The target is a putative DnaT-like domain-containing protein from Burkholderiales. Its binding site is a patch of loops in which acidic side chains alternate with glycines and polar residues.

Target sequence: MALIVETGTGLANAASYASVAAADAYHASRGNALWNTLATERKEQLLRAATDYMVVYAASWSGSRQYAEQALDWPRDGAEAFDFDVPQSTVPAQVVNACAVLALKAAAGPLLPDPAQAKKRQKVGPLEVEYQDYSTSTKRYASVDAMLLPFFGAGGGSIYMARLERS

Starting minibinder, 80 residues: SEYEGMSPEELKAVILELKRRLRLARRRLPAGLAYLLKAMGQPAYIRFSRAERNGDEAKMREALREFISIVNIAEAYLAQ

A model of the two together, with the target as the first chain:
């Protein structure tokens, strides 16, 4: 199945914020040579995984989804970034680029490990339970959060908040 | 009113200019007032955007009137 990319029309079946071509251009311009070694089908899978991960930002974006049936959080009405309006029916370049960055990270392993599996293995001992709750509930990537921070709203704004992990 | 003869495209140009004026005004306001007026303005702009997408000109004008009142508050404060 070809990758269905959200470009600002509010598709009900979009699977990615970035096309393979957009991710190729992004990584080439930054010298991320590993991306260029991947087959197209693998790149598409990684872009889907990156877009799935980006649901962690759903409560953080400024503005509101444009259509009830759209698959992804973008496009949005009333979104703002850098003290300017984000135009309706668009996906910001920073959102597309964040998807491309996360897609490359996904090549090294799952972006968001399944916390239910982790909990099943460690049901005893208060200390272990606290560790799993901190370490497996949400995995964040500070560089990606920083790219997206200007697009977050007041109620959902997120400075990179370390969930204190018991290290 | 002044807006009854405007096309949807003209109404859009008006509210975008008002958003620009509000953004500039908020930089000069006390932080609490700037926050409040932004919090009041965003829902009105979103309602305008949805009305525009639905072709509902009456709701576009209603949302625009609400947005105008918010801009008027900001600019009246700065004029004193």
């Amino acid at each position: 199945m070809a990758l269905i990319v959200e470009t600002g029309t509010g598709l009900a079946n979009a699977a990615s914020y970035a096309s393979v071509a957009a991710a190729d251009a992004y990584h080439a311009s930054r010298g991320n040579a590993l991306w260029n070694t991947l087959a197209t089908e693998r790149k598409e899978q990684l872009l889907r995984a990156a877009t799935d991960y980006m649901v962690v930002y759903a409560a953080s974006w400024s503005g509101s989804r444009q259509y009830a049936e759209q698959a992804l959080d973008w496009p949005r009405d009333g979104a703002e970034a850098f003290d300017f309006d984000v135009p309706q029916s668009t996906v910001p370049a920073q959102v597309v680029n964040a998807c491309a960055v996360l897609a490359l990270k996904a090549a090294a392993g799952p972006l968001l490990p399944d916390p239910a599996q982790a909990k099943k293995r460690q049901k005893v001992g208060p200390l272990e339970v606290e560790y799993q709750d901190y370490s497996t509930s949400t995995k964040r990537y500070a560089s990606v959060d920083a790219m997206l921070l200007p697009f977050f709203g007041a109620g959902g704004g997120s400075i990179y908040m370390a969930r204190l992990e018991r290290s | 009113s002044e807006y009854e003869g405007m096309s949807p495209e003209e109404l859009k140009a008006v509210i975008l200019e008002l958003k620009r004026r509000l953004r500039l005004a908020r930089r000069r306001l006390p932080a609490g007032l700037a926050y409040l007026l932004k919090a009041m303005g965003q829902p009105a702009y979103i309602r305008f955007s949805r009305a525009e997408r639905n072709g509902d000109e009456a709701k576009m004008r209603e949302a625009l009137r609400e947005f105008i009142s918010i801009v008027n508050i900001a600019e009246a404060y700065l004029a004193q």

Initially, binder helix 1 directs Lys19, Arg23 and Arg27 toward target Glu80, Asp83 and Asp85, while helix 2 gathers Ile46, Ser49, Arg50 and Arg53 around target Asp77. Each candidate is compared with the template, the best design so far. All structures and outcomes are computed, not measured.

## Candidate 1

For this binder, p.Ala13Glu is predicted to be binding-neutral. Neither side chain at this helix 1 position makes steady contact with the target, which probably explains why the added charge is tolerated. The swap is not kept.

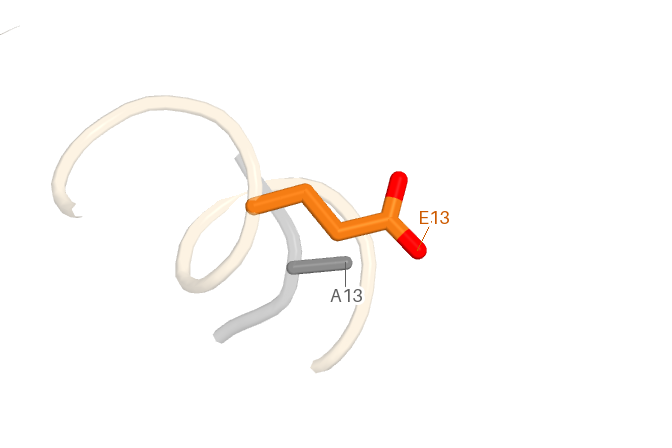
The p.Ala13Glu swap, old side chain gray and new orange; target residues, blue in other close-ups, are too distant to draw. The close-ups each come from a single predicted structure, whose polar contacts are dashed; only those that persist from model to model count as bonds in the text.

## Candidate 2

The model reports impaired binding for p.Arg50Glu/p.Glu52His. On helix 2, Arg50 forms a salt bridge with target Asp77, and Glu52 grazes target Gln88. The candidate cannot be placed reliably. Repulsion between Glu50 and Asp77 is plausible, though neither swap is isolated.

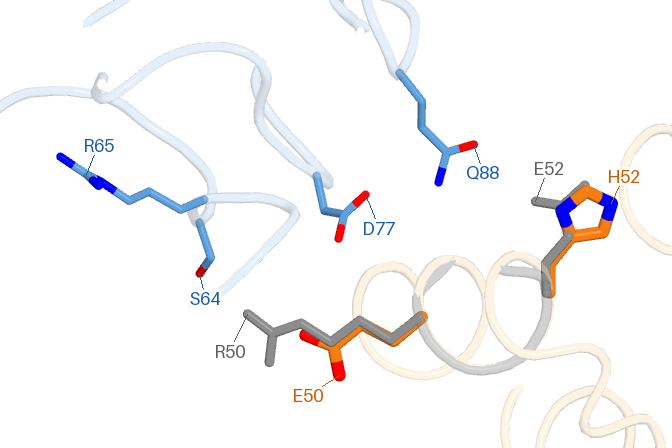
The p.Arg50Glu/p.Glu52His swaps, laid onto the template's pose, near target Asp77 and Gln88.

## Candidate 3

Compared with the template, the binder carrying p.Lys19Met/p.Arg23Lys shows a large loss of predicted affinity. No clear binding mode emerges. Methionine cannot reproduce Lys19's salt bridges to target Glu80 and Asp85, and lysine may poorly replace Arg23's hydrogen bond to the target's Asp83 backbone.

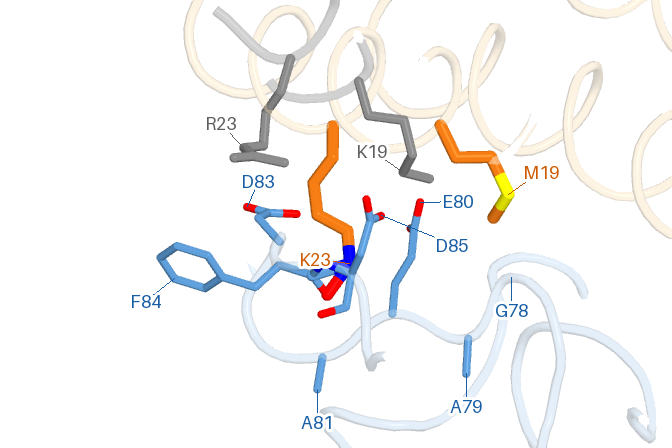
The p.Lys19Met/p.Arg23Lys swaps with target Glu80, Asp83 and Asp85.

## Candidate 4

Grafting p.Glu52Pro onto the template loosens its modelled grip. Glu52 only brushes target Gln88, yet the binder's placement becomes uncertain. Proline, which lacks a backbone amide hydrogen, probably distorts helix 2 beside Arg53.

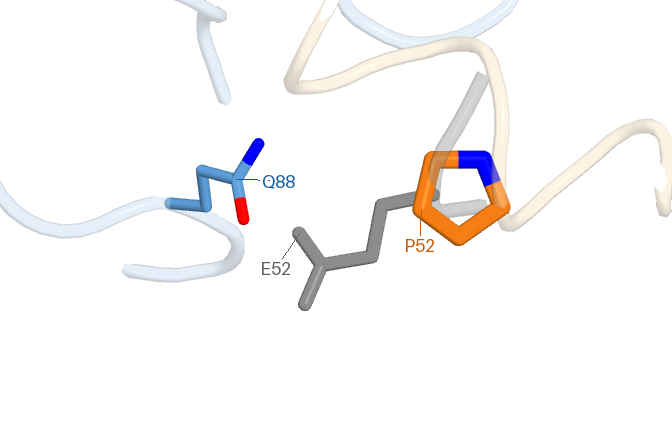
The p.Glu52Pro swap, laid onto the template's pose, beside target Gln88.

## Candidate 5

For p.Arg50Met, predicted binding is essentially unchanged. Packing on target Asp77 replaces the salt bridge, and the binder shifts. Its Tyr45 and Ser49 gain hydrogen bonds to target Asp85 and Asp77, respectively, perhaps offsetting losses such as Lys19's bridge to Asp85. The template stays.

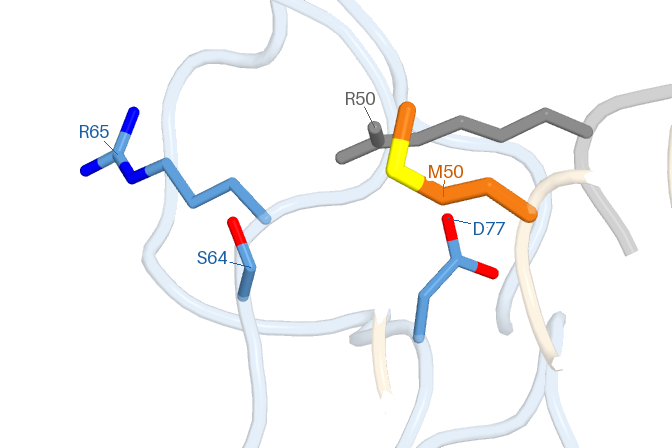
The p.Arg50Met swap with target Ser64, Arg65 and Asp77.

## Candidate 6

For this binder, p.Ile46Val greatly helps predicted binding. Isoleucine lies against target Gly63 and Asp77, whereas valine touches only Gly63. The smaller side chain may let helix 2 settle better: binder Lys38 and Gln42 now reach target Ala154, although Lys38 gives up its bridge to target Glu80. This becomes the template.

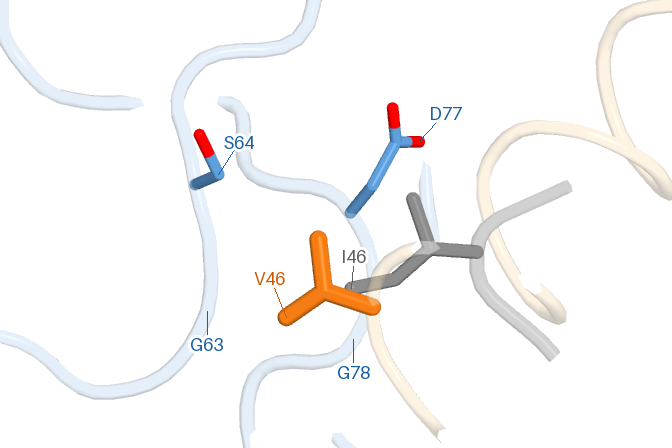
The p.Ile46Val swap with target Gly63 and Asp77.

## Candidate 7

The model reports severely impaired binding for p.Val46Gln/p.Arg50Gln. In the template, Val46 rests on target Gly63, while Arg50 bonds to target Asp77 and the Arg65 backbone. The candidate has no dependable placement, possibly because it combines a longer, polar residue at 46 with lost charge at 50.

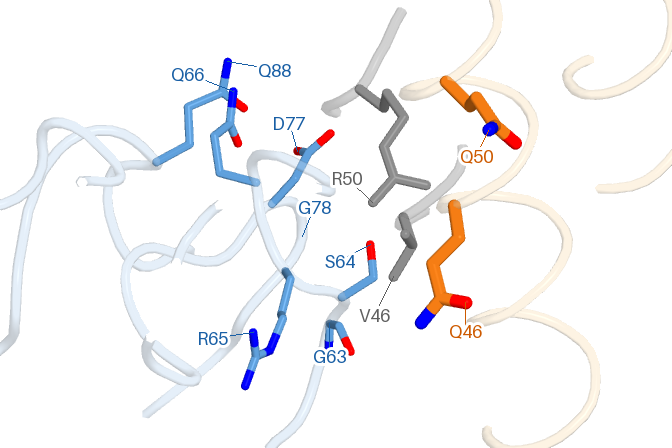
The p.Val46Gln/p.Arg50Gln swaps with target Gly63, Arg65 and Asp77.

## Candidate 8

Relative to the template, p.Ser49Lys/p.Arg53Asn brings a large loss of computed affinity. Binder Ser49 hydrogen-bonds to target Gly78 and Gln88, and Arg53 engages target Gln66, Tyr67 and Asp77. No convincing complex forms; lysine may be too long for one site and asparagine too short for the other.

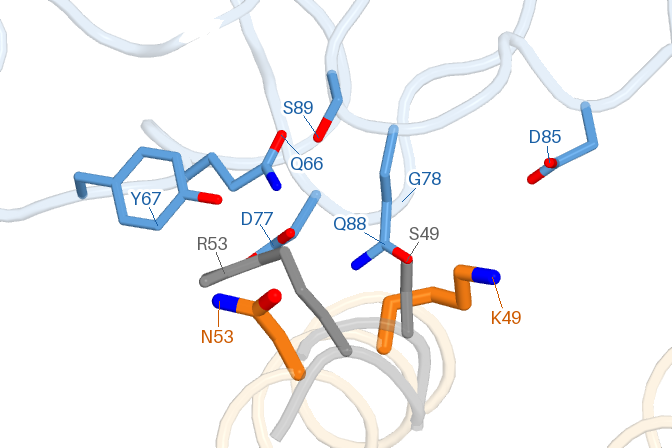
The p.Ser49Lys/p.Arg53Asn swaps with target Tyr67, Asp77 and Gln88.

## Candidate 9

Grafting p.Gln42Glu/p.Val46Tyr onto the template greatly loosens its predicted grip. Gln42 contacts target Gly153 and Ala154, and Val46 meets target Gly63, but the replacements' contacts are unresolved. Glutamate may be repelled by the acidic site, and tyrosine may crowd Gly63.

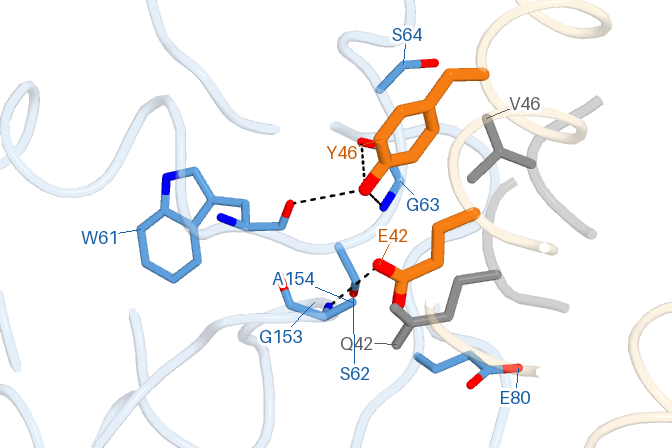
The p.Gln42Glu/p.Val46Tyr swaps with target Gly63, Glu80 and Ala154.

## Candidate 10

For p.Tyr45Phe, predicted binding is much weaker. This helix 2 ring still covers target Gly78, but losing the hydroxyl removes a hydrogen bond to target Asp85. The binder shifts, and its Lys38 and Gln42 leave target Ala154, suggesting that the hydroxyl steadies this particular arrangement.

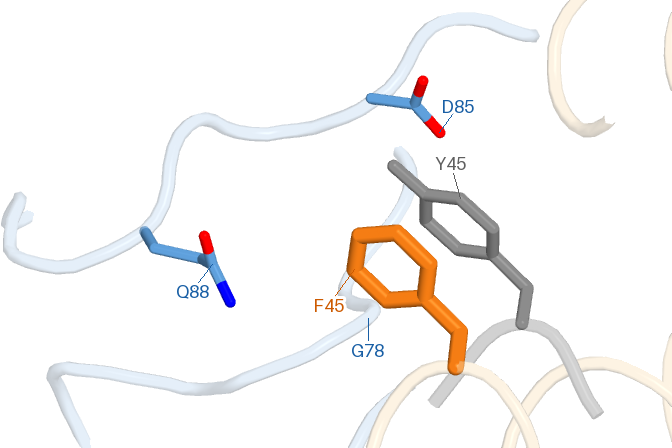
The p.Tyr45Phe swap with target Gly78, Asp85 and Gln88.

## Candidate 11

For this binder, p.Gln42His helps predicted binding. Glutamine's contacts with target Gly153 and Ala154 give way to a hydrogen bond with the target's Gly63 backbone and packing against Glu80, to which binder Lys38 regains its salt bridge. The polar ring seems suited to both bonding and packing. The template now carries His42 and Val46.

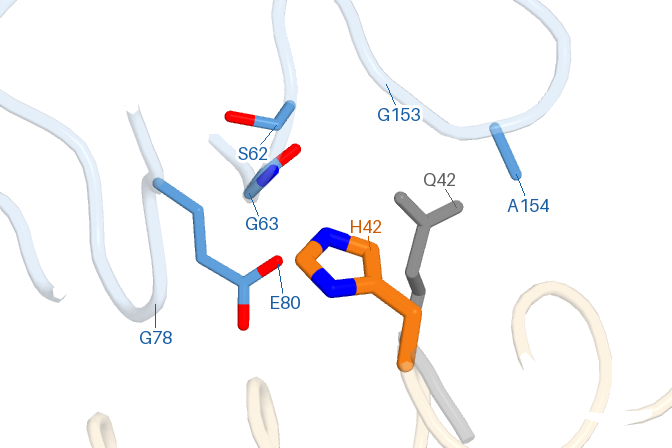
The p.Gln42His swap with target Gly63, Glu80 and Ala154.

## Candidate 12

The model reports strongly impaired binding for p.His42Asn/p.Ser49Ala. Asparagine barely reaches target Gly63, histidine's hydrogen-bond partner. Alanine still touches target Asp77 but loses serine's bonds to target Gly78 and Gln88. The binder shifts, and new salt bridges from helix 1 apparently fail to compensate.

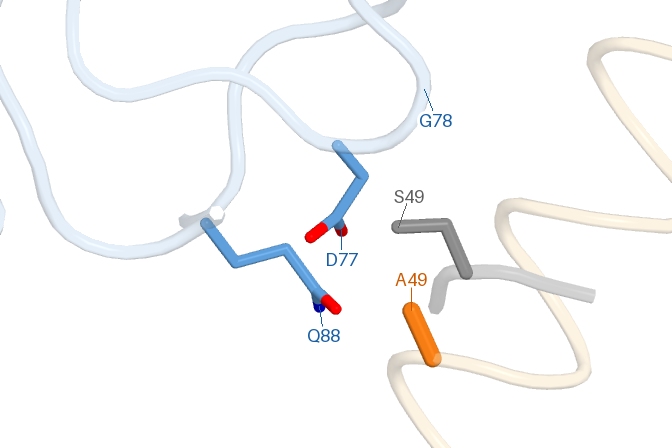
The p.Ser49Ala swap with target Asp77, Gly78 and Gln88.

## Candidate 13

The binder carrying p.Lys12Gln/p.Arg50Leu shows a large loss of predicted affinity. Lys12, on helix 1, merely skims target Asp85, whereas Arg50 bonds to target Ser64, Arg65 and Asp77. The candidate's placement is unreliable. Arg50 may matter more now than when methionine was tolerated, though the other swap could contribute.

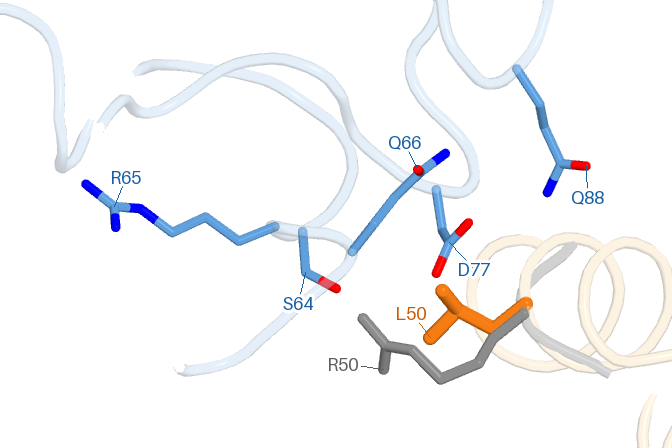
The p.Arg50Leu swap, laid onto the template's pose, near target Ser64, Arg65 and Asp77.

## Candidate 14

Grafting p.Arg53Ala onto the template sharply loosens its modelled grip. Arg53 pairs with target Asp77, hydrogen-bonds to Tyr67 and the Gln66 backbone, and leans on Gln88. A methyl group cannot span these target residues, which likely explains why no definite binding mode remains.

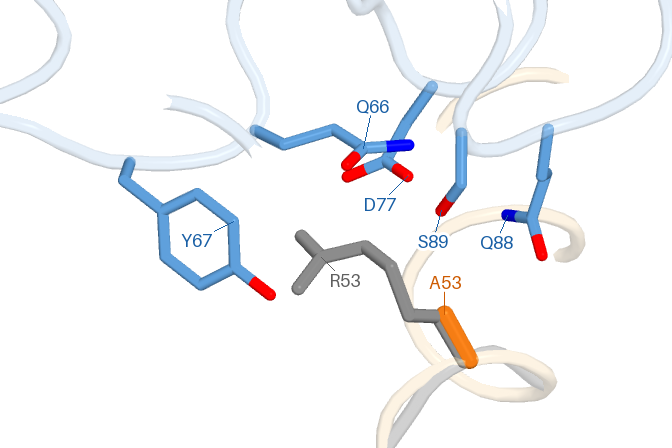
The p.Arg53Ala swap, laid onto the template's pose, near target Gln66, Tyr67 and Asp77.

## Candidate 15

For p.Arg53Ile, predicted binding is far weaker. Isoleucine offers nonpolar bulk, but no salt bridge to target Asp77 or side-chain hydrogen bonds, and the complex is again uncertain. The position appears to need arginine's reach and charged tip.

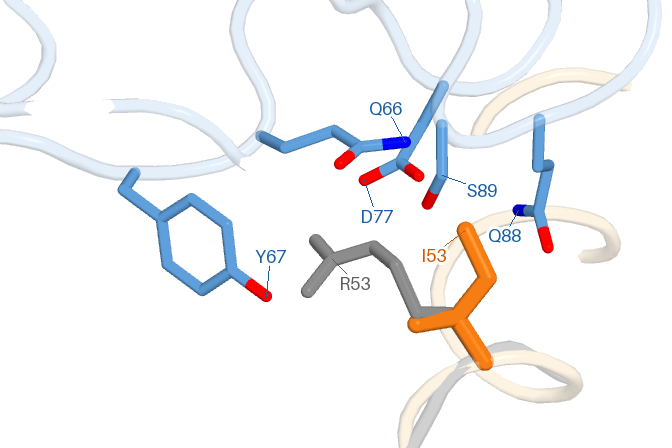
The p.Arg53Ile swap, laid onto the template's pose, near target Gln66, Tyr67 and Asp77.

## Candidate 16

For this binder, p.Arg23Leu greatly hinders predicted binding. In this template Arg23 simply rests against target Asp83, yet leucine leaves the binder without a reliable placement. That contact hardly explains the loss; longer-range attraction to the acidic loop may be involved.

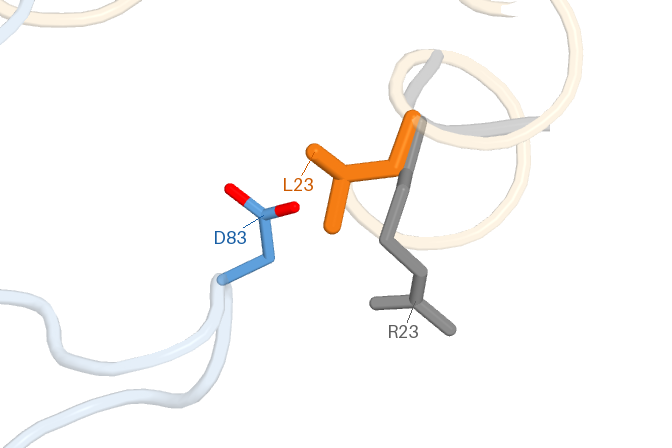
The p.Arg23Leu swap, laid onto the template's pose, beside target Asp83.

## Candidate 17

The model reports improved binding for p.Lys38Tyr/p.Tyr45Phe. On helix 2, position 38 trades its bridge to target Glu80 for a glancing contact with Gly63. Phe45 loses the bond to target Asp85 and lies against Gly78 and Gln88. The binder shifts: Val46 leaves target Gly63, while Lys12, Lys19 and Arg23 gain contacts with target Gln88, Gly78 and Glu80, respectively.

Closer engagement of helix 1 may explain the gain. Because both Tyr38 and His42 distinguish this design from candidate 10, neither alone can be credited with accommodating Phe45. Both new swaps enter the template.

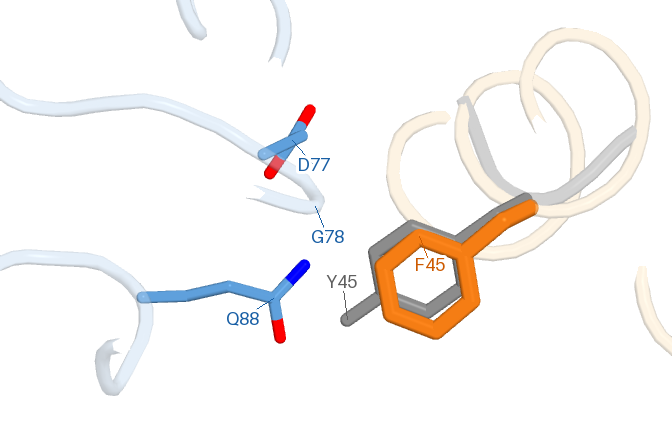
The p.Tyr45Phe swap, with the old binder laid onto the new pose, near target Gly78 and Gln88.

## Candidate 18

Compared with the template, the binder carrying p.Arg23Gln/p.Phe45Trp shows a large loss of predicted affinity. Arg23 now bridges target Glu80 and Asp85, which neutral glutamine cannot do, and tryptophan may be too bulky against target Gly78 and Gln88. The new contacts are unresolved, and either swap could be responsible.

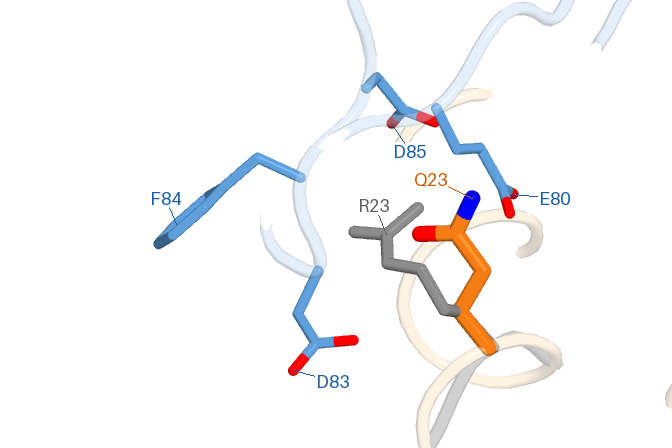
The p.Arg23Gln swap, laid onto the template's pose, near target Glu80, Asp83, Phe84 and Asp85.

## What the target favors

The best design is candidate 17, carrying p.Lys38Tyr/p.Gln42His/p.Tyr45Phe/p.Ile46Val. Its interface is confidently modelled, and its predicted binding is far better than the starting design's.

Final sequence: SEYEGMSPEELKAVILELKRRLRLARRRLPAGLAYLLYAMGHPAFVRFSRAERNGDEAKMREALREFISIVNIAEAYLAQ

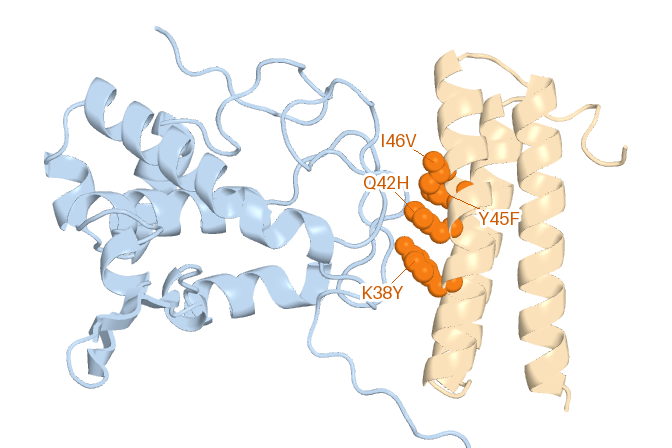
The final complex, target pale blue and binder pale orange, with side chains that differ from the start as orange spheres.

The predictions favor positive charge on binder helix 1, where Lys19, Arg23 and Arg27 face target Glu80, Asp83 and Asp85. On helix 2, they favor Arg53 against target Gln66, Tyr67 and Asp77, a small hydrogen-bonding serine at 49, histidine at 42 and compact valine at 46. A ring at 45 covers target Gly78, with phenylalanine favored only in the company of Tyr38 and His42.

The predictions argue against removing binder Arg23 or Arg53, or putting proline in helix 2. Less directly, paired swaps discourage acidic residues at 42 or 50 and larger ones at 45, 46 or 49. Arg50 is safest retained, although the starting design tolerates methionine. Since the binder can shift across these loops, a swap is worth reassessing when its neighbors change.